# Fitting a minibinder to the surface of a cupin

The surface we are looking at today is mostly loop. Prolines and aromatic rings run through its middle, and charged side chains, some on neighboring strands, line its edges. It belongs to our target, a bacterial cupin type-2 domain-containing protein.

Target sequence: MDPKHGNLFADVPVGAPDEIFQPLLERKGLKIERIISNGQASPPGFWYDSPQDEWVMVVSGSAGIECEGDTAPRVMRPGDWLHVPAHCRHRVAWTDGGEPTVWLAVHCDAA

The starting minibinder, 64 residues long: NPALVASYEEALRQVEEALASGESRIPPLSDGATGRSIIQADEEWSPSEKKRVIRHLRDLLELQ

Predicted structure:
Amino acid sequence: MDPKHGNLFADVPVGAPDEIFQPLLERKGLKIERIISNGQASPPGFWYDSPQDEWVMVVSGSAGIECEGDTAPRVMRPGDWLHVPAHCRHRVAWTDGGEPTVWLAVHCDAA
Amino acid sequence: NPALVASYEEALRQVEEALASGESRIPPLSDGATGRSIIQADEEWSPSEKKRVIRHLRDLLELQ
């Protein structure tokens, strides 16, 4: 299998109406993806609840992630990462309204 | 867990139908395995929010 490479900052659309999910590596029990948000967020009252662990980093832009039990969203700036354990309910409360937010997300099977 | 899978399948069907019809309100639904809310009553969702949820539910069903 040939090596693949890329740049997380390449080809980042500004103002896209829907979030863009780009698989970077995908196999059983593991998905690595780039996510591009332009102000999109989780709908009111909806919580993500996955049987996989998630490790997510903001590469550029900004966002707020709320984990169930938090009193306020955790502000995520470039370089910030968060490990969301399996079944820890969470949601994206907001993403930057003035520039694209680029995320790197890793989903892997729980131990 | 069949109750959990059934709940995700019903939620997916409801959100897909709402996206296609343009309805912003989706019938409330609870997780049959845990009783936790999946879709809360009296919330209005945008098309992009519906698409976000559809993607998530499809991903969850693939893991089952």
């Amino acid at each position: 299998m040939d090596p693949k490479h890329g740049n997380l900052f390449a080809d980042v659309p500004v103002g896209a109406p829907d979030e863009i999910f780009q698989p970077l590596l995908e196999r059983k029990g593991l998905k690595i993806e780039r996510i591009i948000s332009n102000g999109q967020a989780s709908p009111p009252g909806f919580w993500y609840d996955s049987p996989q662990d998630e490790w997510v980093m903001v590469v550029s832009g900004s966002a707020g992630i709320e984990c169930e039990g938090d009193t306020a969203p955790r502000v995520m700036r470039p370089g910030d990462w968060l490990h969301v354990p399996a079944h820890c309910r969470h949601r994206v409360a907001w993403t930057d309204g003035g520039e694209p937010t680029v995320w790197l997300a890793v989903h892997c099977d729980a131990a | 867990n069949p109750a959990l899978v059934a709940s995700y399948e019903e939620a997916l069907r409801q959100v897909e139908e709402a996206l296609a019809s343009g309805e912003s309100r989706i019938p409330p639904l609870s997780d049959g395995a845990t009783g936790r809310s999946i879709i809360q009553a009296d919330e209005e969702w945008s098309p992009s929010e519906k698409k976000r949820v559809i993607r998530h539910l499809r991903d969850l069903l693939e893991l089952q």

Every structure and outcome here was predicted by computer, and none was tested experimentally.

The binder met this surface with a loop and its second helix. Each trial made a few swaps in the best binder so far, which I will call the parent.

## Trial 1: R to E at position 55, L to Y at position 63

Binder R55 lay against target F21 and formed a salt bridge with E33, close to the positive K31. Binder L63 touched target P51 and Q52. Set against the parent, this variant was a weaker predicted binder.

Y63 added a hydrogen bond to target D109, but E55 only grazed F21. Losing the arginine's packing and salt bridge may have outweighed that gain.

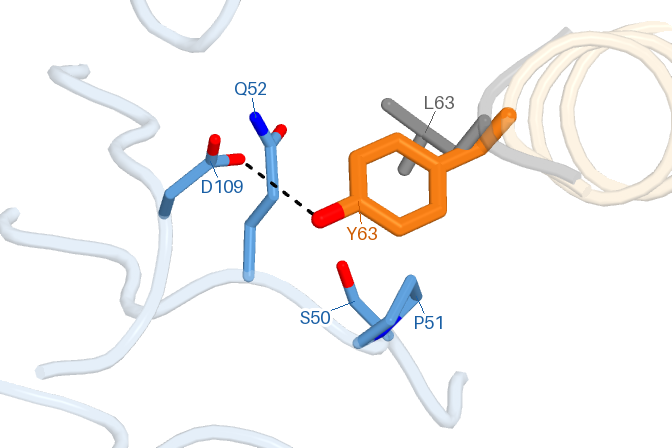
L to Y at position 63 near target P51, Q52 and D109, with the old side chain gray, the new orange and target residues blue. Only one of the repeated predictions is pictured each time, with dashes for its possible hydrogen bonds; the text goes by what most predictions agree on, which may be fewer bonds.

## Trial 2: R to K at positions 36 and 52, R to Y at position 55

These binder arginines paired with target E68, E19 and E33, respectively. The prediction, in summary: a neutral change, so the parent stayed.

K36 lost its salt bridge, while K52 kept its own. Y55 rested on target F21 and hydrogen-bonded to K31 and E33, so a ring with a polar tip could perhaps stand in for arginine.

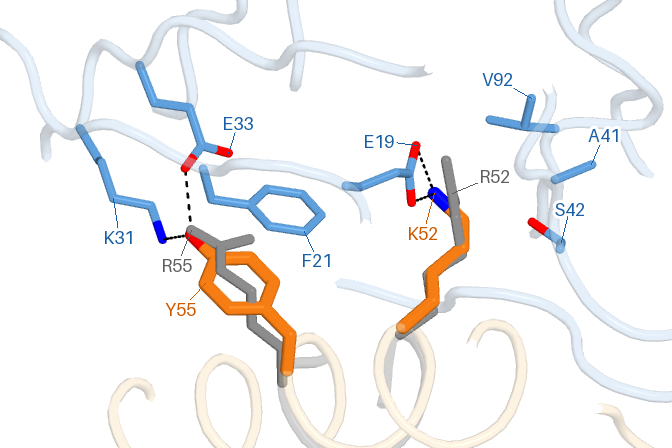
R to K at position 52 and R to Y at position 55, with target E19, F21, K31 and E33.

## Trial 3: I to L at position 38, R to Y at position 52, Q to V at position 64

Binder R52 reached target E19, A41 and V92, whereas I38 and Q64 only brushed the surface. Relative to the parent, the modelled variant probably bound far worse.

Y52 spread over target E19 and Q40 through P43, hydrogen-bonding to S42, and the other swaps stayed marginal. The ring may have been too bulky, though the contacts offered no clear explanation.

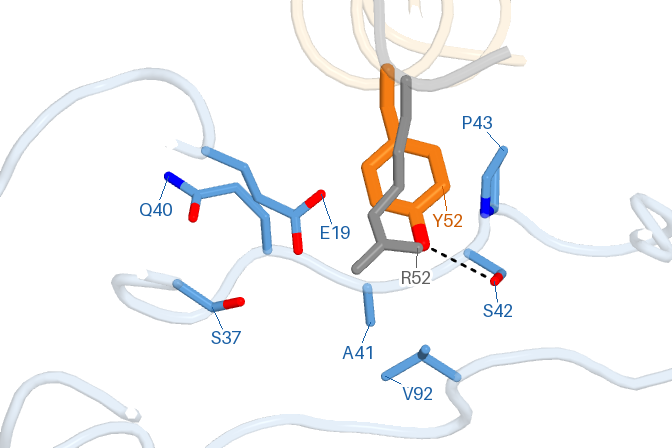
R to Y at position 52, with target E19, S42 and P43.

## Trial 4: W to Y at position 45, R to I at position 52

Binder W45 covered target P43 and F46 and hydrogen-bonded to the P44 backbone, while R52 still paired with target E19. This variant was a stronger predicted binder than the parent, and both swaps were carried forward.

Y45 kept the backbone bond and lay against target P43 and P44, and I52 settled on P43. Binder Q40 and S37 gained hydrogen bonds to target G45 and R89, and R36 a salt bridge to target D49. Smaller side chains may have let the loop seat better.

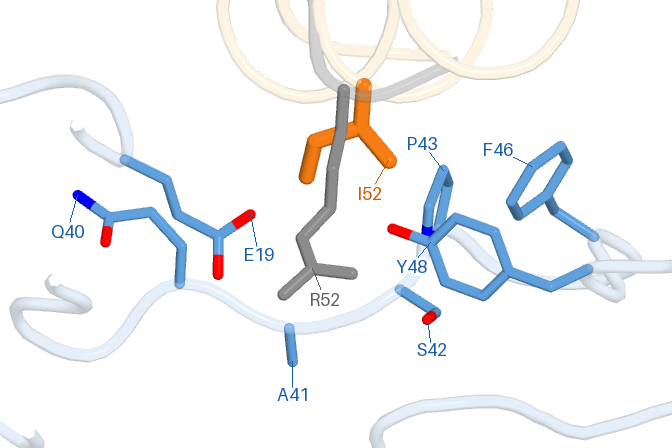
R to I at position 52, with target E19, P43 and F46.

## Trial 5: R to I at position 36, Q to S at position 40, L to Y at position 63

Binder R36 paired with target D49 and E68, Q40 held the target's G45 backbone, and L63 touched its P51 and Q52. In sum, the computed change was neutral, and it was not kept.

I36 gave up the salt bridges but still touched target R89. S40 preserved the backbone bond, and Y63 again reached target D109. Gains and losses may have cancelled.

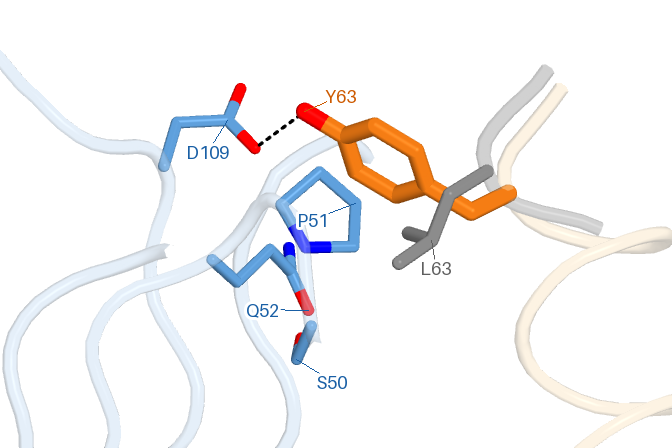
L to Y at position 63, with target P51, Q52 and D109.

## Trial 6: I to V at position 52, L to I at position 60, L to A at position 63

Binder I52 sat on target P43, L60 skimmed target D49 through P51, and L63 covered P51 and Q52. Relative to the parent, the modelled variant probably bound better, and it became the new parent.

V52 touched target F46 as well as P43, I60 engaged P51, and A63 retained Q52. Elsewhere, binder T34 gained a hydrogen bond to target D49 and contact with H87. Together, the swaps plausibly let the helix settle closer.

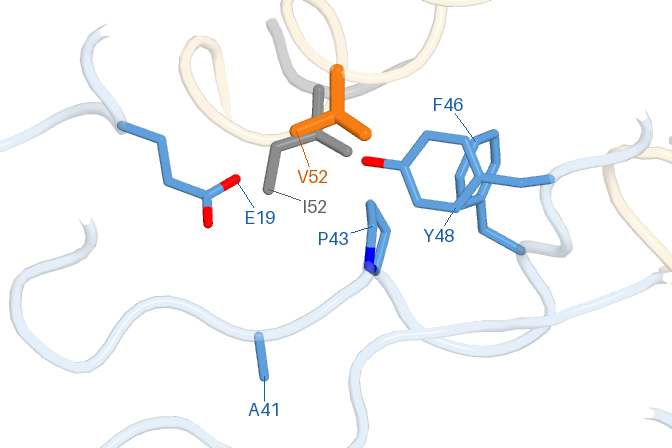
I to V at position 52, with target P43 and F46.

## Trial 7: R to Q at position 55, A to I at position 63

Binder R55 held target F21 and E33, and A63 touched target Q52. Against the parent, this was a far weaker predicted binder.

I63 reached target P51, but Q55 found no lasting partner, and binder T34 and V52 let go of target D49 and F46, respectively. As in the first trial, losing the grip at position 55 was a likely cause.

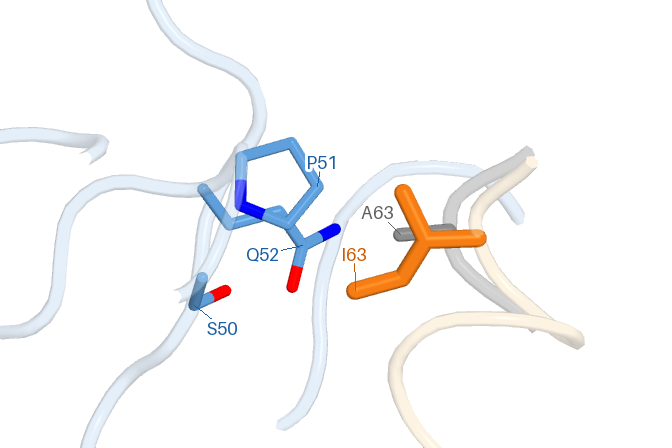
A to I at position 63, with target P51 and Q52.

## Trial 8: D to E at position 31, S to D at position 37

Binder D31 sat near the like charge of target D49, and the S37 backbone bonded to target R89. The predicted verdict: a large setback.

E31 had no stable contact, and D37 kept the backbone bond without gaining a salt bridge. Binder T34 disengaged and Q40 lost its backbone bond, suggesting a disturbed loop.

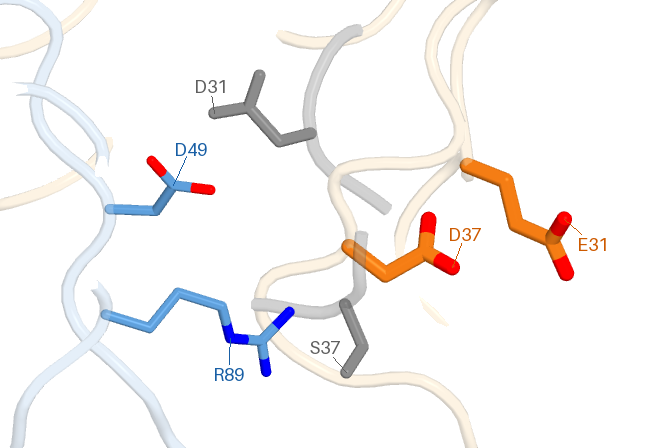
S to D at position 37 and D to E at position 31, with target D49 and R89.

## Trial 9: Q to H at position 40, E to A at position 49, A to T at position 63

Binder Q40 hydrogen-bonded to target G45 and W47, while E49 and A63 touched target P43 and Q52. In the model, this variant probably bound far worse than the parent.

A49 and T63 kept those contacts, but H40 merely brushed target G45. Serine had preserved the backbone bond in a neutral trial, which points toward its loss as the problem.

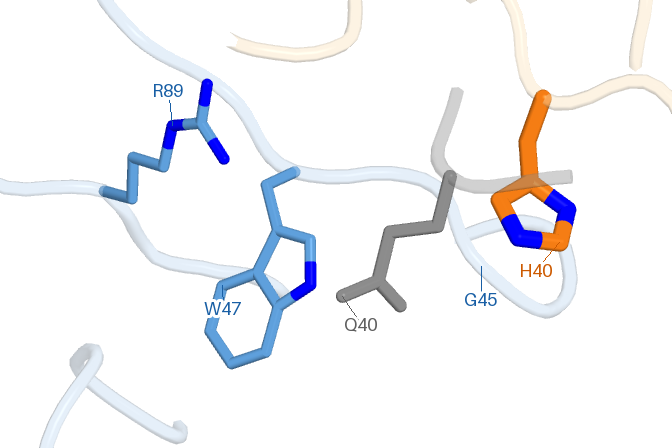
Q to H at position 40, with target G45, W47 and R89.

## Trial 10: E to P at position 49, V to N at position 53, I to L at position 60

The outgoing residues rested on target P43, F46 and P51, respectively. Set against the parent, the variant was predicted to be a far weaker binder.

It could not be placed reliably, so we can only infer a cause. Proline may have strained the helix, or polar asparagine may have suited target F46 poorly.

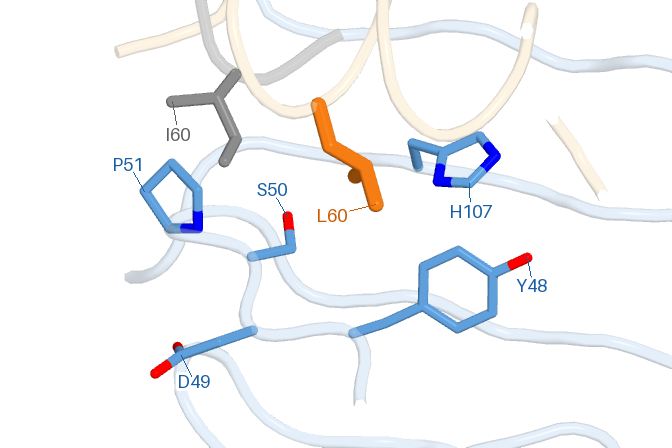
I to L at position 60, with target D49, S50 and P51.

## Trial 11: E to P at position 43, E to K at position 49, I to Y at position 60

Each outgoing residue touched a target proline: P44, P43 and P51, in that order. The computed result, in short: a large setback.

No trustworthy arrangement emerged. A stiffened loop, a reversed charge or an oversized ring could each have contributed.

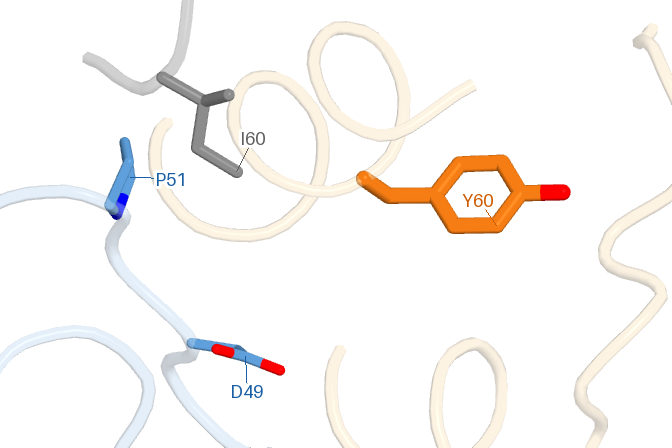
I to Y at position 60, overlaid on the parent's pose, with target D49 and P51.

## Trial 12: V to R at position 53, D to S at position 59

Binder V53 leaned on target F46, and D59 paired with target K31. Relative to the parent, predicted binding was probably far worse.

The binder's placement was uncertain. Presumably a long, charged arginine fitted badly where valine had sat, or the salt bridge was missed.

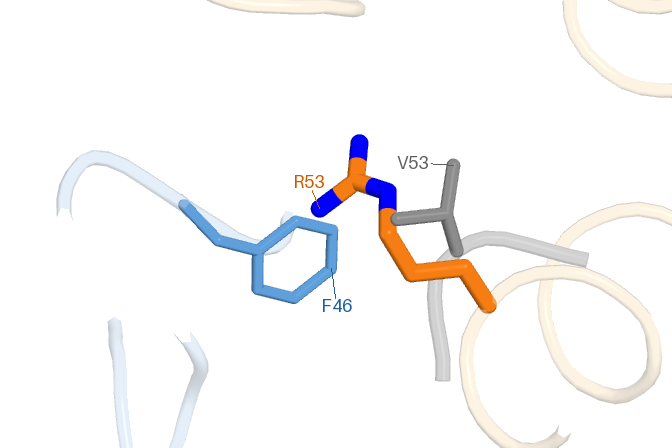
V to R at position 53, overlaid on the parent's pose, with target F46.

## Trial 13: H to W at position 56, A to S at position 63

Binder H56 nestled against target F46, Y48 and D49, hydrogen-bonding to the D49 backbone, and A63 touched target Q52. This variant was a much weaker predicted binder than the parent.

W56 kept the neighbors but lost the bond, and S63 slipped off target Q52. Histidine's size and polar ring may both have mattered.

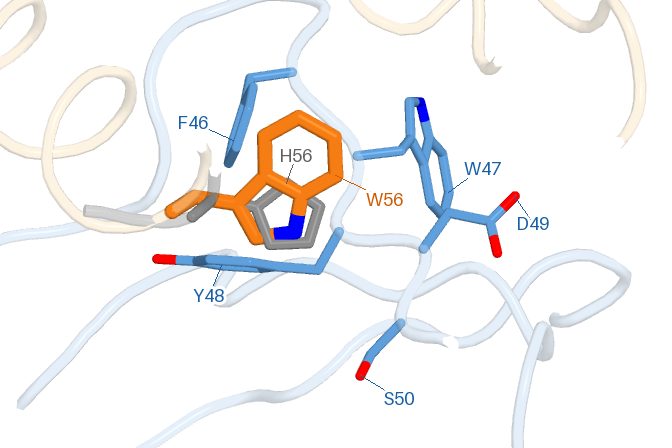
H to W at position 56, with target F46, Y48 and D49.

## Trial 14: E to L at position 49, I to M at position 60

Binder E49 and I60 lay on target P43 and P51. Summing up the prediction: a large setback.

L49 stayed on target P43, but M60 moved to D49, and binder T34 lost its contacts. Flexible methionine perhaps braced the helix less well than branched isoleucine.

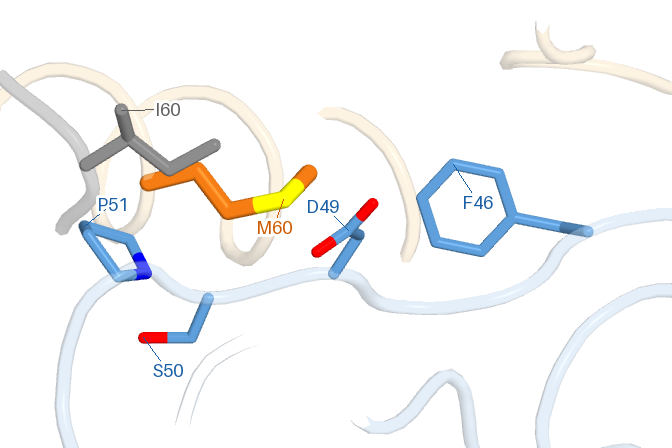
I to M at position 60, with target D49 and P51.

## Trial 15: E to D at position 43, S to D at position 48

Binder E43 touched target P44, and S48 hydrogen-bonded to target D18. Compared with the parent, the modelled variant probably bound far worse.

The shorter D43 hardly reached target P44, and D48 put a negative charge beside D18. Trading a hydrogen bond for repulsion likely hurt.

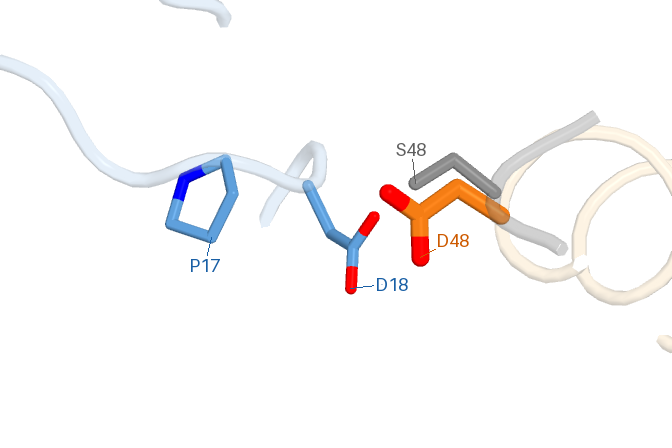
S to D at position 48, with target P17 and D18.

## Trial 16: Y to R at position 45, I to V at position 60

Binder Y45 covered target P43 and P44, and I60 met target P51. This variant was a weaker predicted binder than the parent.

V60 still touched target P51, and R45 kept the hydrogen bond to the P44 backbone. The ring's packing was gone, however, as were binder T34's contacts, and either loss could explain the decline.

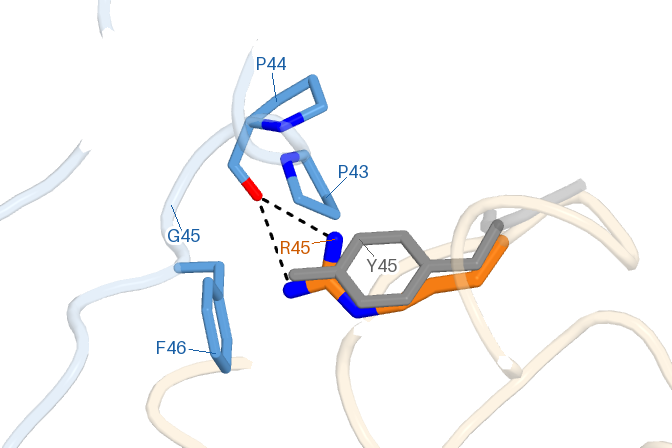
Y to R at position 45, with target P43, P44 and F46.

## What this target asks of a binder

The best design came from trial 6, and its predicted binding was far better than that of the start. It carried Y45, V52, I60 and A63.

Final sequence: NPALVASYEEALRQVEEALASGESRIPPLSDGATGRSIIQADEEYSPSEKKVVIRHLRDILEAQ

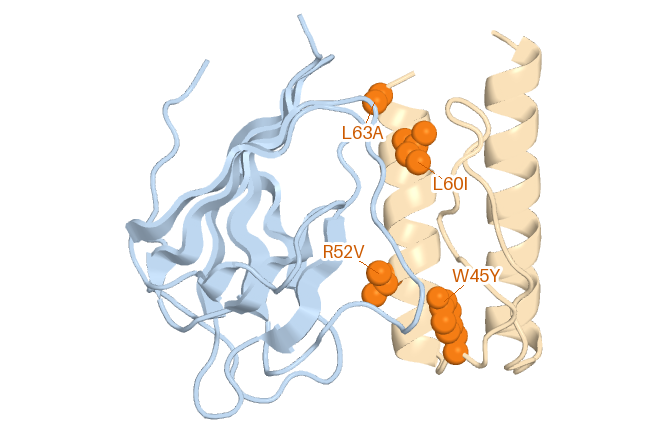
The final complex, with the target pale blue, the binder pale orange and side chains changed from the start as orange spheres.

The predictions favored a compact fit over the target loop from P43 to Q52. On the binder, that meant tyrosine at 45, valines at 52 and 53, a hydrogen-bonding histidine at 56, isoleucine at 60 and alanine at 63. Because swaps came in groups, each one's share remains an inference.

Around that center, they favored polar partners: binder T34 with target D49, binder Q40 with target G45 and W47, binder S48 with target D18, and binder D59 with target K31. Position 55 fared best with a side chain that both covered target F21 and bonded to E33, as arginine and tyrosine did.

They argued against bulky rings at binder positions 52, 56 and 60, polar or charged residues at 53, an acid facing target D18, and swaps that loosened the binder loop's backbone bond to target G45.